Our starting design is a nanobody, modelled against poly(3-hydroxybutyrate) depolymerase from Rhodocyclales, possibly just one domain of that enzyme.

Target sequence: MSDIVITRKHTLGLRKARAAAERVAADLQARFDLVYTWSDSNSLVFDRPGVAGQLALARHEVALTVRLGLFYRPFRAALEDEIHAYFDREFAG

Starting nanobody: QVQLVESGGGLVQAGGSLRLSCAASGRILSILQSAWFRQAPGKEREFVAAVRRSGSTLYADSVKGRFTISRDNAKNTVFLQMNSLKPEDTAVYYCAALIRVDEDGSLVLKLYWGQGTQVTVSS

Folding the sequences together gives this model.
């Protein structure tokens, strides 16, 4: 189903996690040329041709799932590594 | 602007060899991964081979053992060495690369495509 699944634990509580998620979503949009929208109070969806994703919030974790179109699938590992590096910088500690 | 330009295609007899090149030019910060795809007449474009910045490679089953992908980081160029060519390898070969670029102060990761180079393998 999903080509990339990334999970990070957090201790922010949902209100602060939503604010952090919006900052992450805005940065991902800028860095990866994506468009995001809130699909409900705890989920952001990302979309562009060939890439679709969701950032889901829970009380103690955030999860990103990404589905890749045929022409992006060979690049899965490189994309996953870049997203991990980004999350490590933004969620350090 | 970033451009990918393929070269090295042509006509070759079955059993022969060709070496394709794909040179990337423009304002490139880094190339994370390069790949070759191909499209035969009447068929969908299909994956052939990929090489990551680390040097790790990936091949489609139909070309393993016959094709070798490699890269020259100093020249931002990726190569596809095609040996033991068969008529079913006839296709337009496309270079693709996942490239980090600077767009007006923002670092953006984009997938770029070349225009393609024709490879024709005669029996």
């Amino acid at each position: 189903m999903s080509d990339i699944v990334i999970t990070r634990k957090h201790t922010l509580g949902l209100r602060k996690a939503r604010a952090a998620a919006e900052r992450v979503a805005a940065d991902l949009q800028a860095r990866f040329d994506l468009v995001y929208t809130w699909s409900d109070s705890n989920s952001l969806v990302f979309d562009r041709p060939g890439v679709a994703g969701q950032l889901a919030l829970a009380r103690h974790e955030v999860a990103l799932t990404v589905r890749l179109g045929l022409f992006y699938r060979p690049f899965r590992a490189a994309l996953e590594d870049e997203i991990h590096a980004y999350f490590d910088r933004e969620f350090a500690g | 602007q970033v451009q990918l330009v393929e070269s090295g295609g042509g006509l070759v007899q079955a059993g022969g060899s060709l070496r394709l090149s794909c040179a990337a030019s423009g304002r490139i910060l880094s190339i994370l991964q390069s790949a070759w795809f191909r499209q035969a007449p009447g068929k969908e474009r299909e994956f052939v081979a990929a090489v990551r910045r680390s040097g790790s490679t990936l091949y489609a089953d139909s070309v393993k053992g016959r094709f070798t992908i490699s890269r020259d980081n100093a020249k931002n160029t990726v190569f596809l060495q095609m040996n033991s060519l068969k008529p079913e390898d006839t296709a337009v070969y496309y270079c693709a690369a996942l490239i980090r670029v600077d767009e007006d102060g923002s670092l953006v990761l984009k997938l770029y495509w070349g225009q393609g180079t024709q490879v024709t393998v005669s029996s």

Numbering is sequential along each chain, not by an antibody scheme. The nanobody's framework residues Phe37, Arg45, Phe47 and Trp113 cover the target's Phe71 and Pro74, while its Gln33, Ala35, Leu98 and Leu111 surround the target's Phe75. CDR3 also reaches the target's Arg31 to Asp33, and the binder's Arg52 and Arg100 form salt bridges with the target's Asp81 and Glu82, respectively.

Every structure and outcome here is computed, with nothing measured in a lab. We compare each design with the parent sequence, the best one so far.

We begin with L107V, which leaves the prediction about level. Leucine at this CDR3 position only grazes the target's Ala30 and Arg31, and the shorter valine does the same. The parent sequence stays.

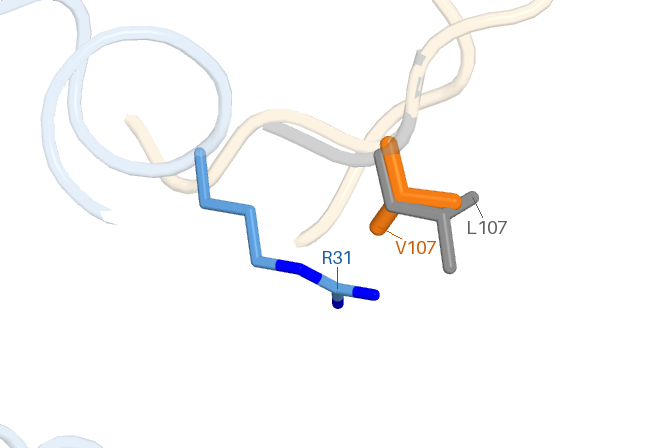
L107V beside the target's Arg31, with the old side chain gray, the new one orange and target residues blue. These views use one predicted model apiece and draw its polar contacts as dashes; the text follows the consensus of the predictions, so the two can differ.

A96L is far less likely to bind, by the model, and we drop it. The binder's Ala96, at the base of CDR3, lies just against the target's Phe75. With leucine the model finds no convincing pose, suggesting there is little spare room.

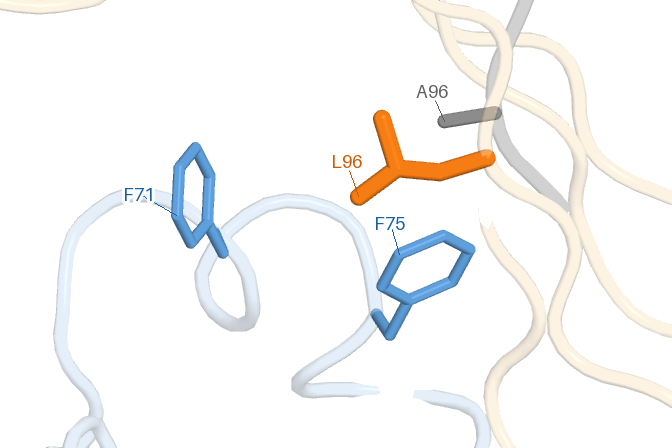
A96L with the target's Phe71 and Phe75.

S106N/L107V/V108K comes out ahead in the prediction and becomes the parent sequence. Where the binder's Val108 rested against the target's Asp33, lysine forms a salt bridge with it and hydrogen-bonds to the backbone of the target's Ala30. The binder's Val107 gains a backbone hydrogen bond to the target's Arg31, while position 106 makes no lasting contact as serine or asparagine. The charge pairing is an attractive explanation, but the lysine is never tested alone.

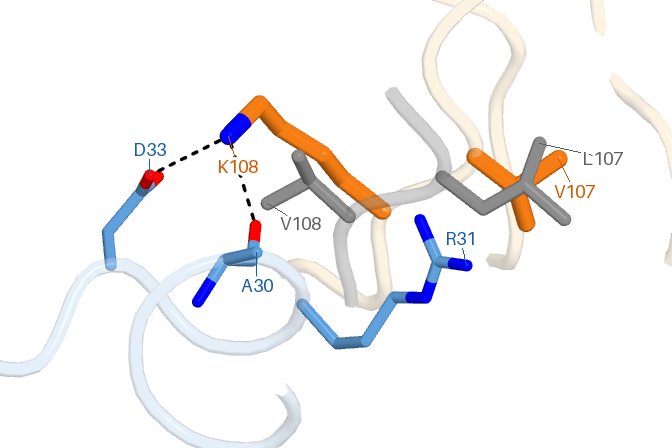
V108K and L107V with the target's Ala30, Arg31 and Asp33.

With R100P, the design falls behind in the prediction and is set aside. Proline cannot replace the binder arginine's salt bridge to the target's Glu82, and the binder's Leu32 loses that glutamate too. Both the missing charge and proline's constraint on the CDR3 backbone may matter.

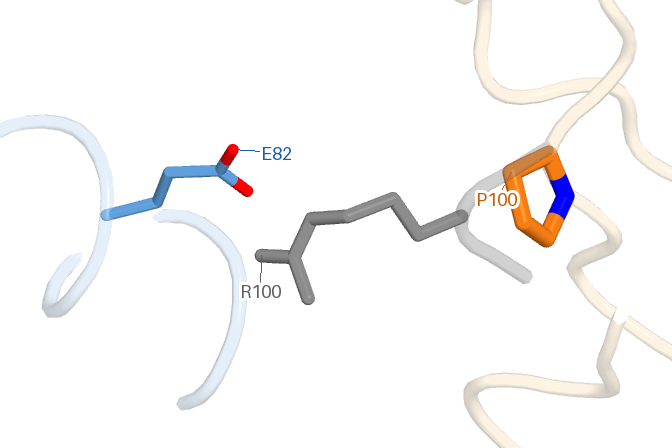
R100P with the target's Glu82.

The model rates L111E less likely to bind, so we keep leucine. In CDR3, Leu111 nestles against the target's Tyr72 and Phe75. Glutamate lies against the target's Phe71 instead, the pose shifts, and the binder's Gln33 loses its hydrogen bond to the backbone of the target's Pro74. A carboxylate probably suits these aromatic surroundings poorly.

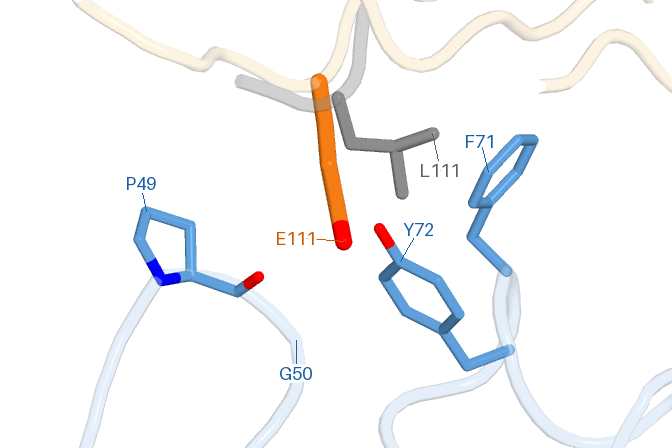
L111E with the target's Phe71 and Tyr72, the old binder laid onto the new pose.

R52G makes little difference to the prediction and is not kept. In this parent sequence, CDR2's Arg52 leans on the target's Ala77 without the salt bridge it had at the start. Glycine gives up that contact, so it seems to be worth little.

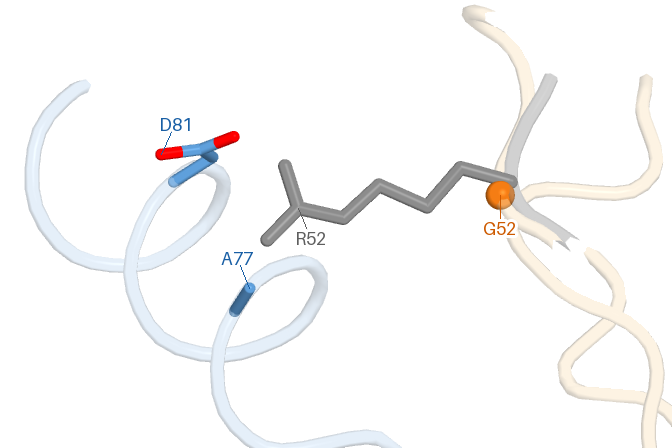
R52G with the target's Ala77 and Asp81.

L109I is more likely to bind, by the model, and we carry it forward. Like leucine, isoleucine hydrogen-bonds backbone to backbone with the target's Arg31 and sits against its Phe32 and Glu82. It now packs against Arg31 as well, as does the binder's Val107. Branching nearer the backbone may fit this stretch of CDR3 more snugly to the target.

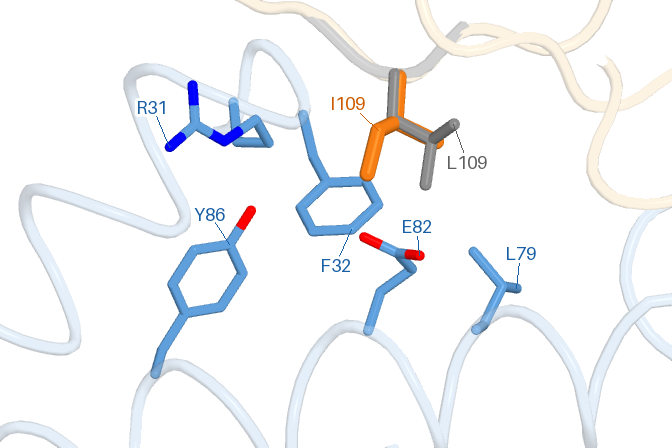
L109I with the target's Arg31, Phe32, Leu79, Glu82 and Tyr86.

For D102L, the prediction holds steady. Neither aspartate nor leucine at this CDR3 position keeps contact with the target, which may be why removing a charge matters so little. Aspartate stays.

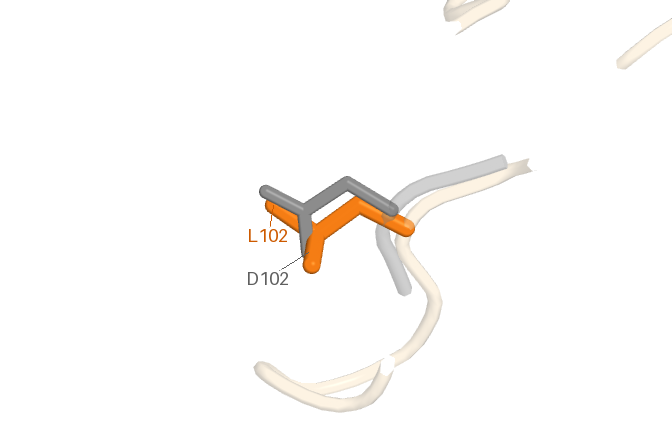
D102L, with no target residue close enough to be drawn.

L32I/A96V/L98R comes out far behind in the prediction and is discarded. In the parent sequence, the binder's Leu32 meets the target's Glu82, its Ala96 brushes the target's Phe75, and its Leu98 lies on the target's Phe75 and Leu79. The variant has no reliable pose. Crowding at 96 or a charge on that hydrophobic patch could be responsible, but we cannot separate the edits.

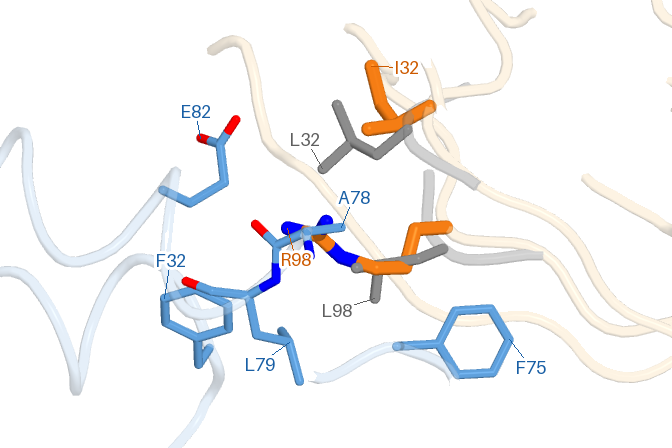
L98R and L32I near the target's Phe32, Phe75, Leu79 and Glu82, laid onto the earlier design's pose.

L98V is less likely to bind, by the model, and leucine remains. The shorter valine still touches the target's Phe75 but no longer reaches its Leu79, and the binder's Ile109 loses its packing on the target's Arg31. Leucine's length appears useful for spanning the patch.

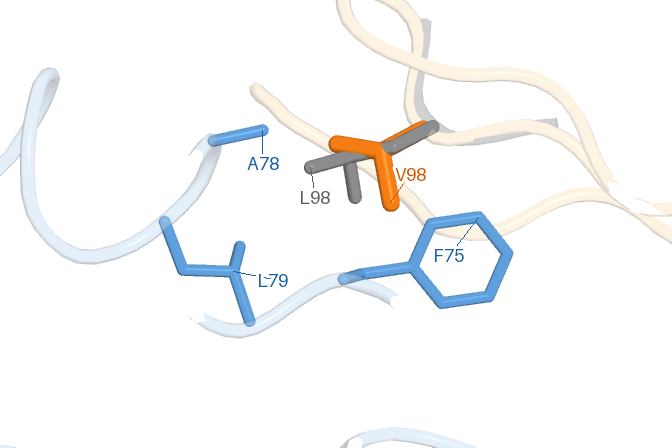
L98V with the target's Phe75, Ala78 and Leu79.

Q33Y puts the design far behind in the prediction, and we leave it out. In CDR1, Gln33 hydrogen-bonds to the backbone of the target's Pro74 and rests on its Phe75. Tyrosine loses that bond while touching the target's Phe71 and Phe75. The binder's Leu32, Phe37 and Val107 also lose contacts, so the bulky ring may be unsettling the wider interface.

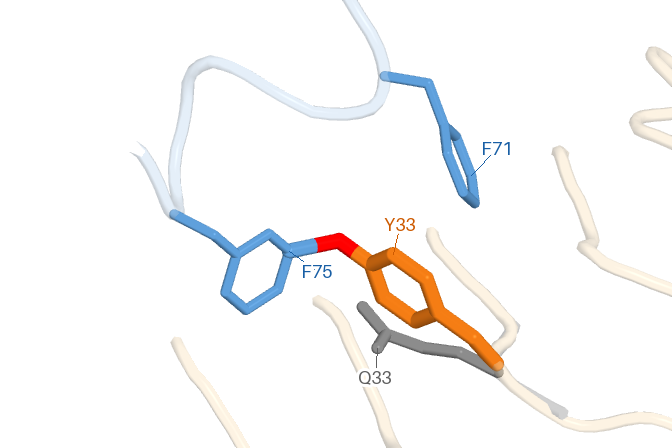
Q33Y with the target's Phe71 and Phe75, the old binder laid onto the new pose.

By the model, R52W is much less likely to bind, and it is dropped. The binder's flexible arginine lies against the target's Ala77, but tryptophan yields no dependable pose. Perhaps a large, rigid ring cannot fit beside that helix.

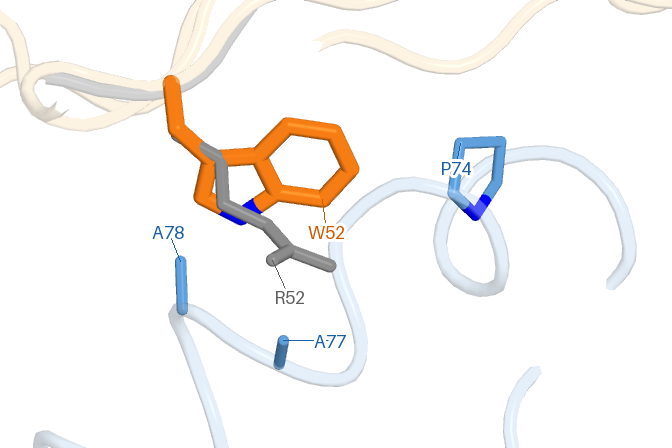
R52W with the target's Pro74, Ala77 and Ala78, laid onto the earlier design's pose.

A96Y lands far behind in the prediction, so alanine stays. The binder's light touch on the target's Phe75 gives way to an uncertain pose, as it does with leucine. Even a hydrophobic or aromatic side chain seems to need more space than this position offers.

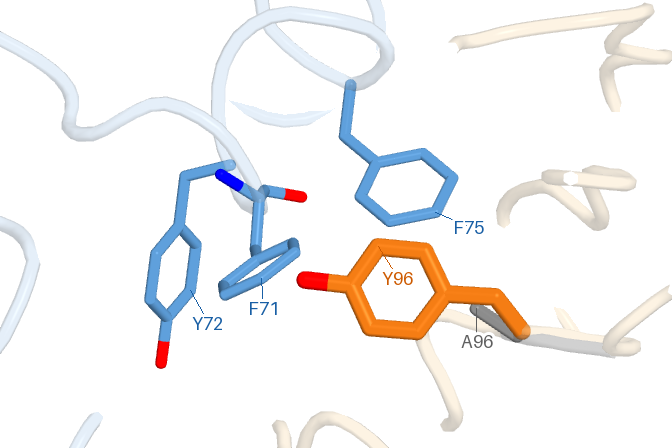
A96Y with the target's Phe71, Tyr72 and Phe75.

R52N is about as likely to bind as the parent sequence, by the model, and is not adopted. Like glycine, asparagine gives up the binder's contact with the target's Ala77 at no evident cost.

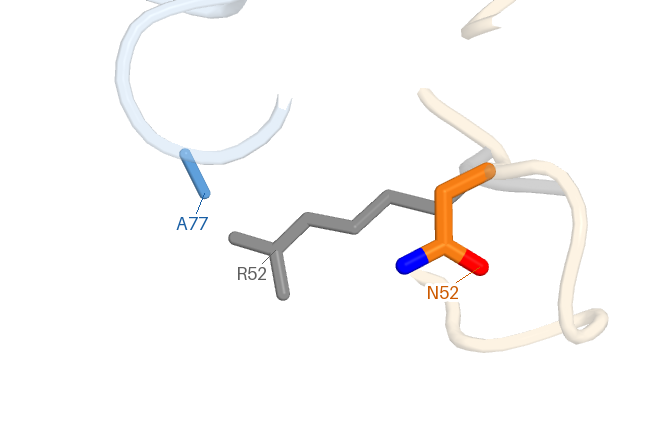
R52N with the target's Ala77.

R52E moves ahead in the prediction and gives us a new parent sequence. Arginine packed against the target's Ala77, whereas glutamate only skims Ala77 and Ala78, and the binder's Phe37 loses contact with the target's Phe75. These contacts do not explain the gain. Nor does simply removing arginine, since glycine and asparagine bring no benefit.

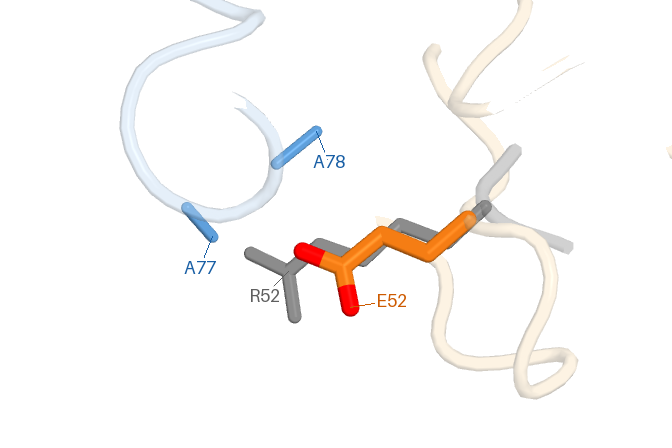
R52E with the target's Ala77 and Ala78.

I31V leaves the prediction essentially unchanged. This CDR1 position makes no sustained contact with the target as either isoleucine or valine, and we retain isoleucine.

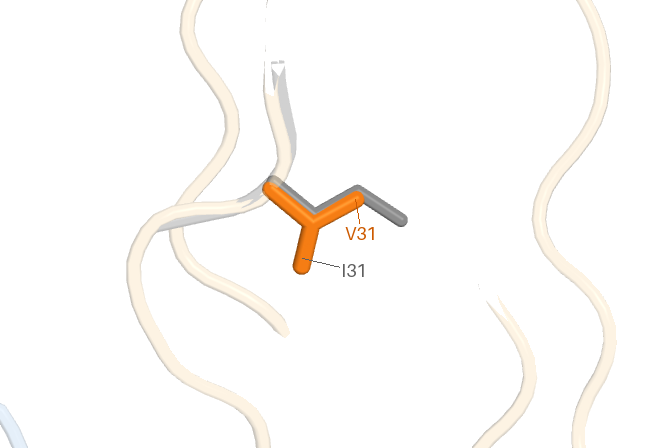
I31V, with no target residue near enough to be drawn.

L98I/R100H/I109G is far less likely to bind, by the model, and is discarded. It alters the binder's packing on the target's Phe75 and Leu79, its salt bridge to Glu82, and its fit against Arg31 and Phe32. No credible pose emerges. Histidine is mostly uncharged and glycine has no side chain to pack, but we cannot blame any single edit.

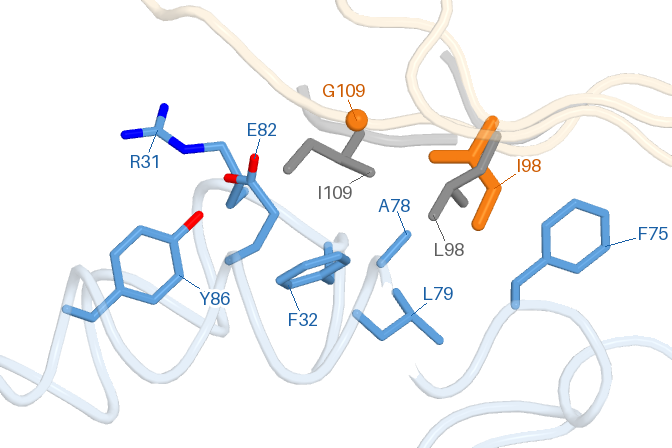
I109G and L98I near the target's Arg31, Phe32, Phe75, Leu79 and Glu82, laid onto the earlier design's pose.

Q33A comes out ahead in the prediction, and we keep it. Alanine still touches the target's Phe75, while giving up the binder glutamine's hydrogen bond to Pro74 and its contact with Ala78. So that bond is dispensable here. Taken with tyrosine's result, this suggests that a small side chain lets the surfaces settle together more easily.

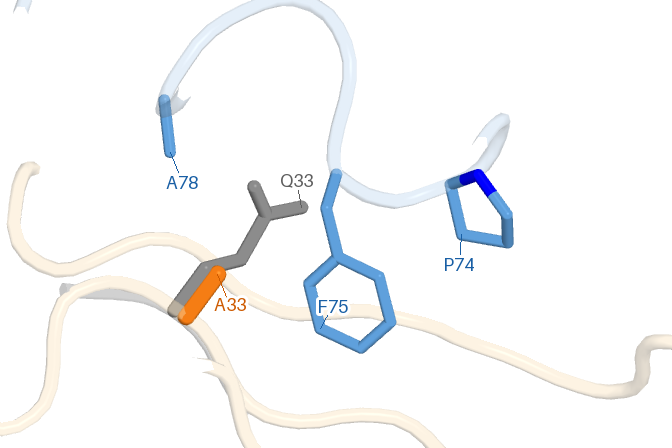
Q33A with the target's Pro74, Phe75 and Ala78.

That makes our best design Q33A/R52E/S106N/L107V/V108K/L109I. It finishes far ahead of the start in the prediction, with a confidently modelled interface.

Final nanobody: QVQLVESGGGLVQAGGSLRLSCAASGRILSILASAWFRQAPGKEREFVAAVERSGSTLYADSVKGRFTISRDNAKNTVFLQMNSLKPEDTAVYYCAALIRVDEDGNVKIKLYWGQGTQVTVSS

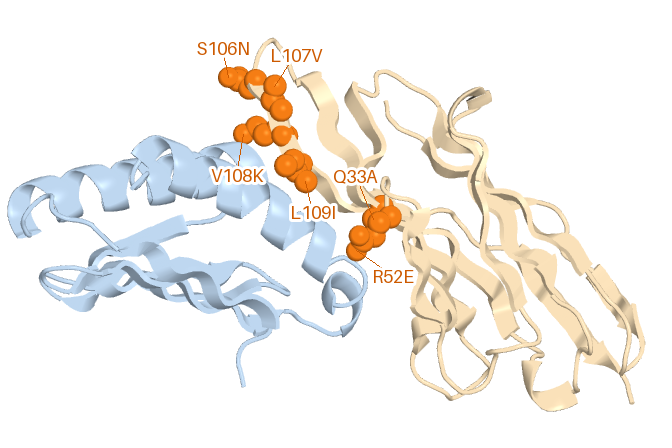
The whole final complex, with the target pale blue, the binder pale orange and side chains that differ from the start as orange spheres.

So what does this target want? The predictions favor a close, largely hydrophobic cover over its Phe71, Tyr72, Pro74, Phe75 and Leu79. The binder supplies this with leucines at 98 and 111, small alanines at 33, 35 and 96, and the framework's Phe37, Arg45, Phe47 and Trp113, although Ala35 and those framework residues are never varied.

Around that core, the favored design pairs the binder's Arg100 with the target's Glu82, and its Lys108 with the target's Asp33. Isoleucine is preferred at binder position 109, fitting against the target's Arg31 and Phe32 while keeping the backbone hydrogen bond. Glutamate is preferred at 52, for reasons that remain unclear.

On the binder, the predictions argue against bulky rings at 33 or 52, enlarging Ala96, shortening Leu98, proline at 100 and a negative charge at 111.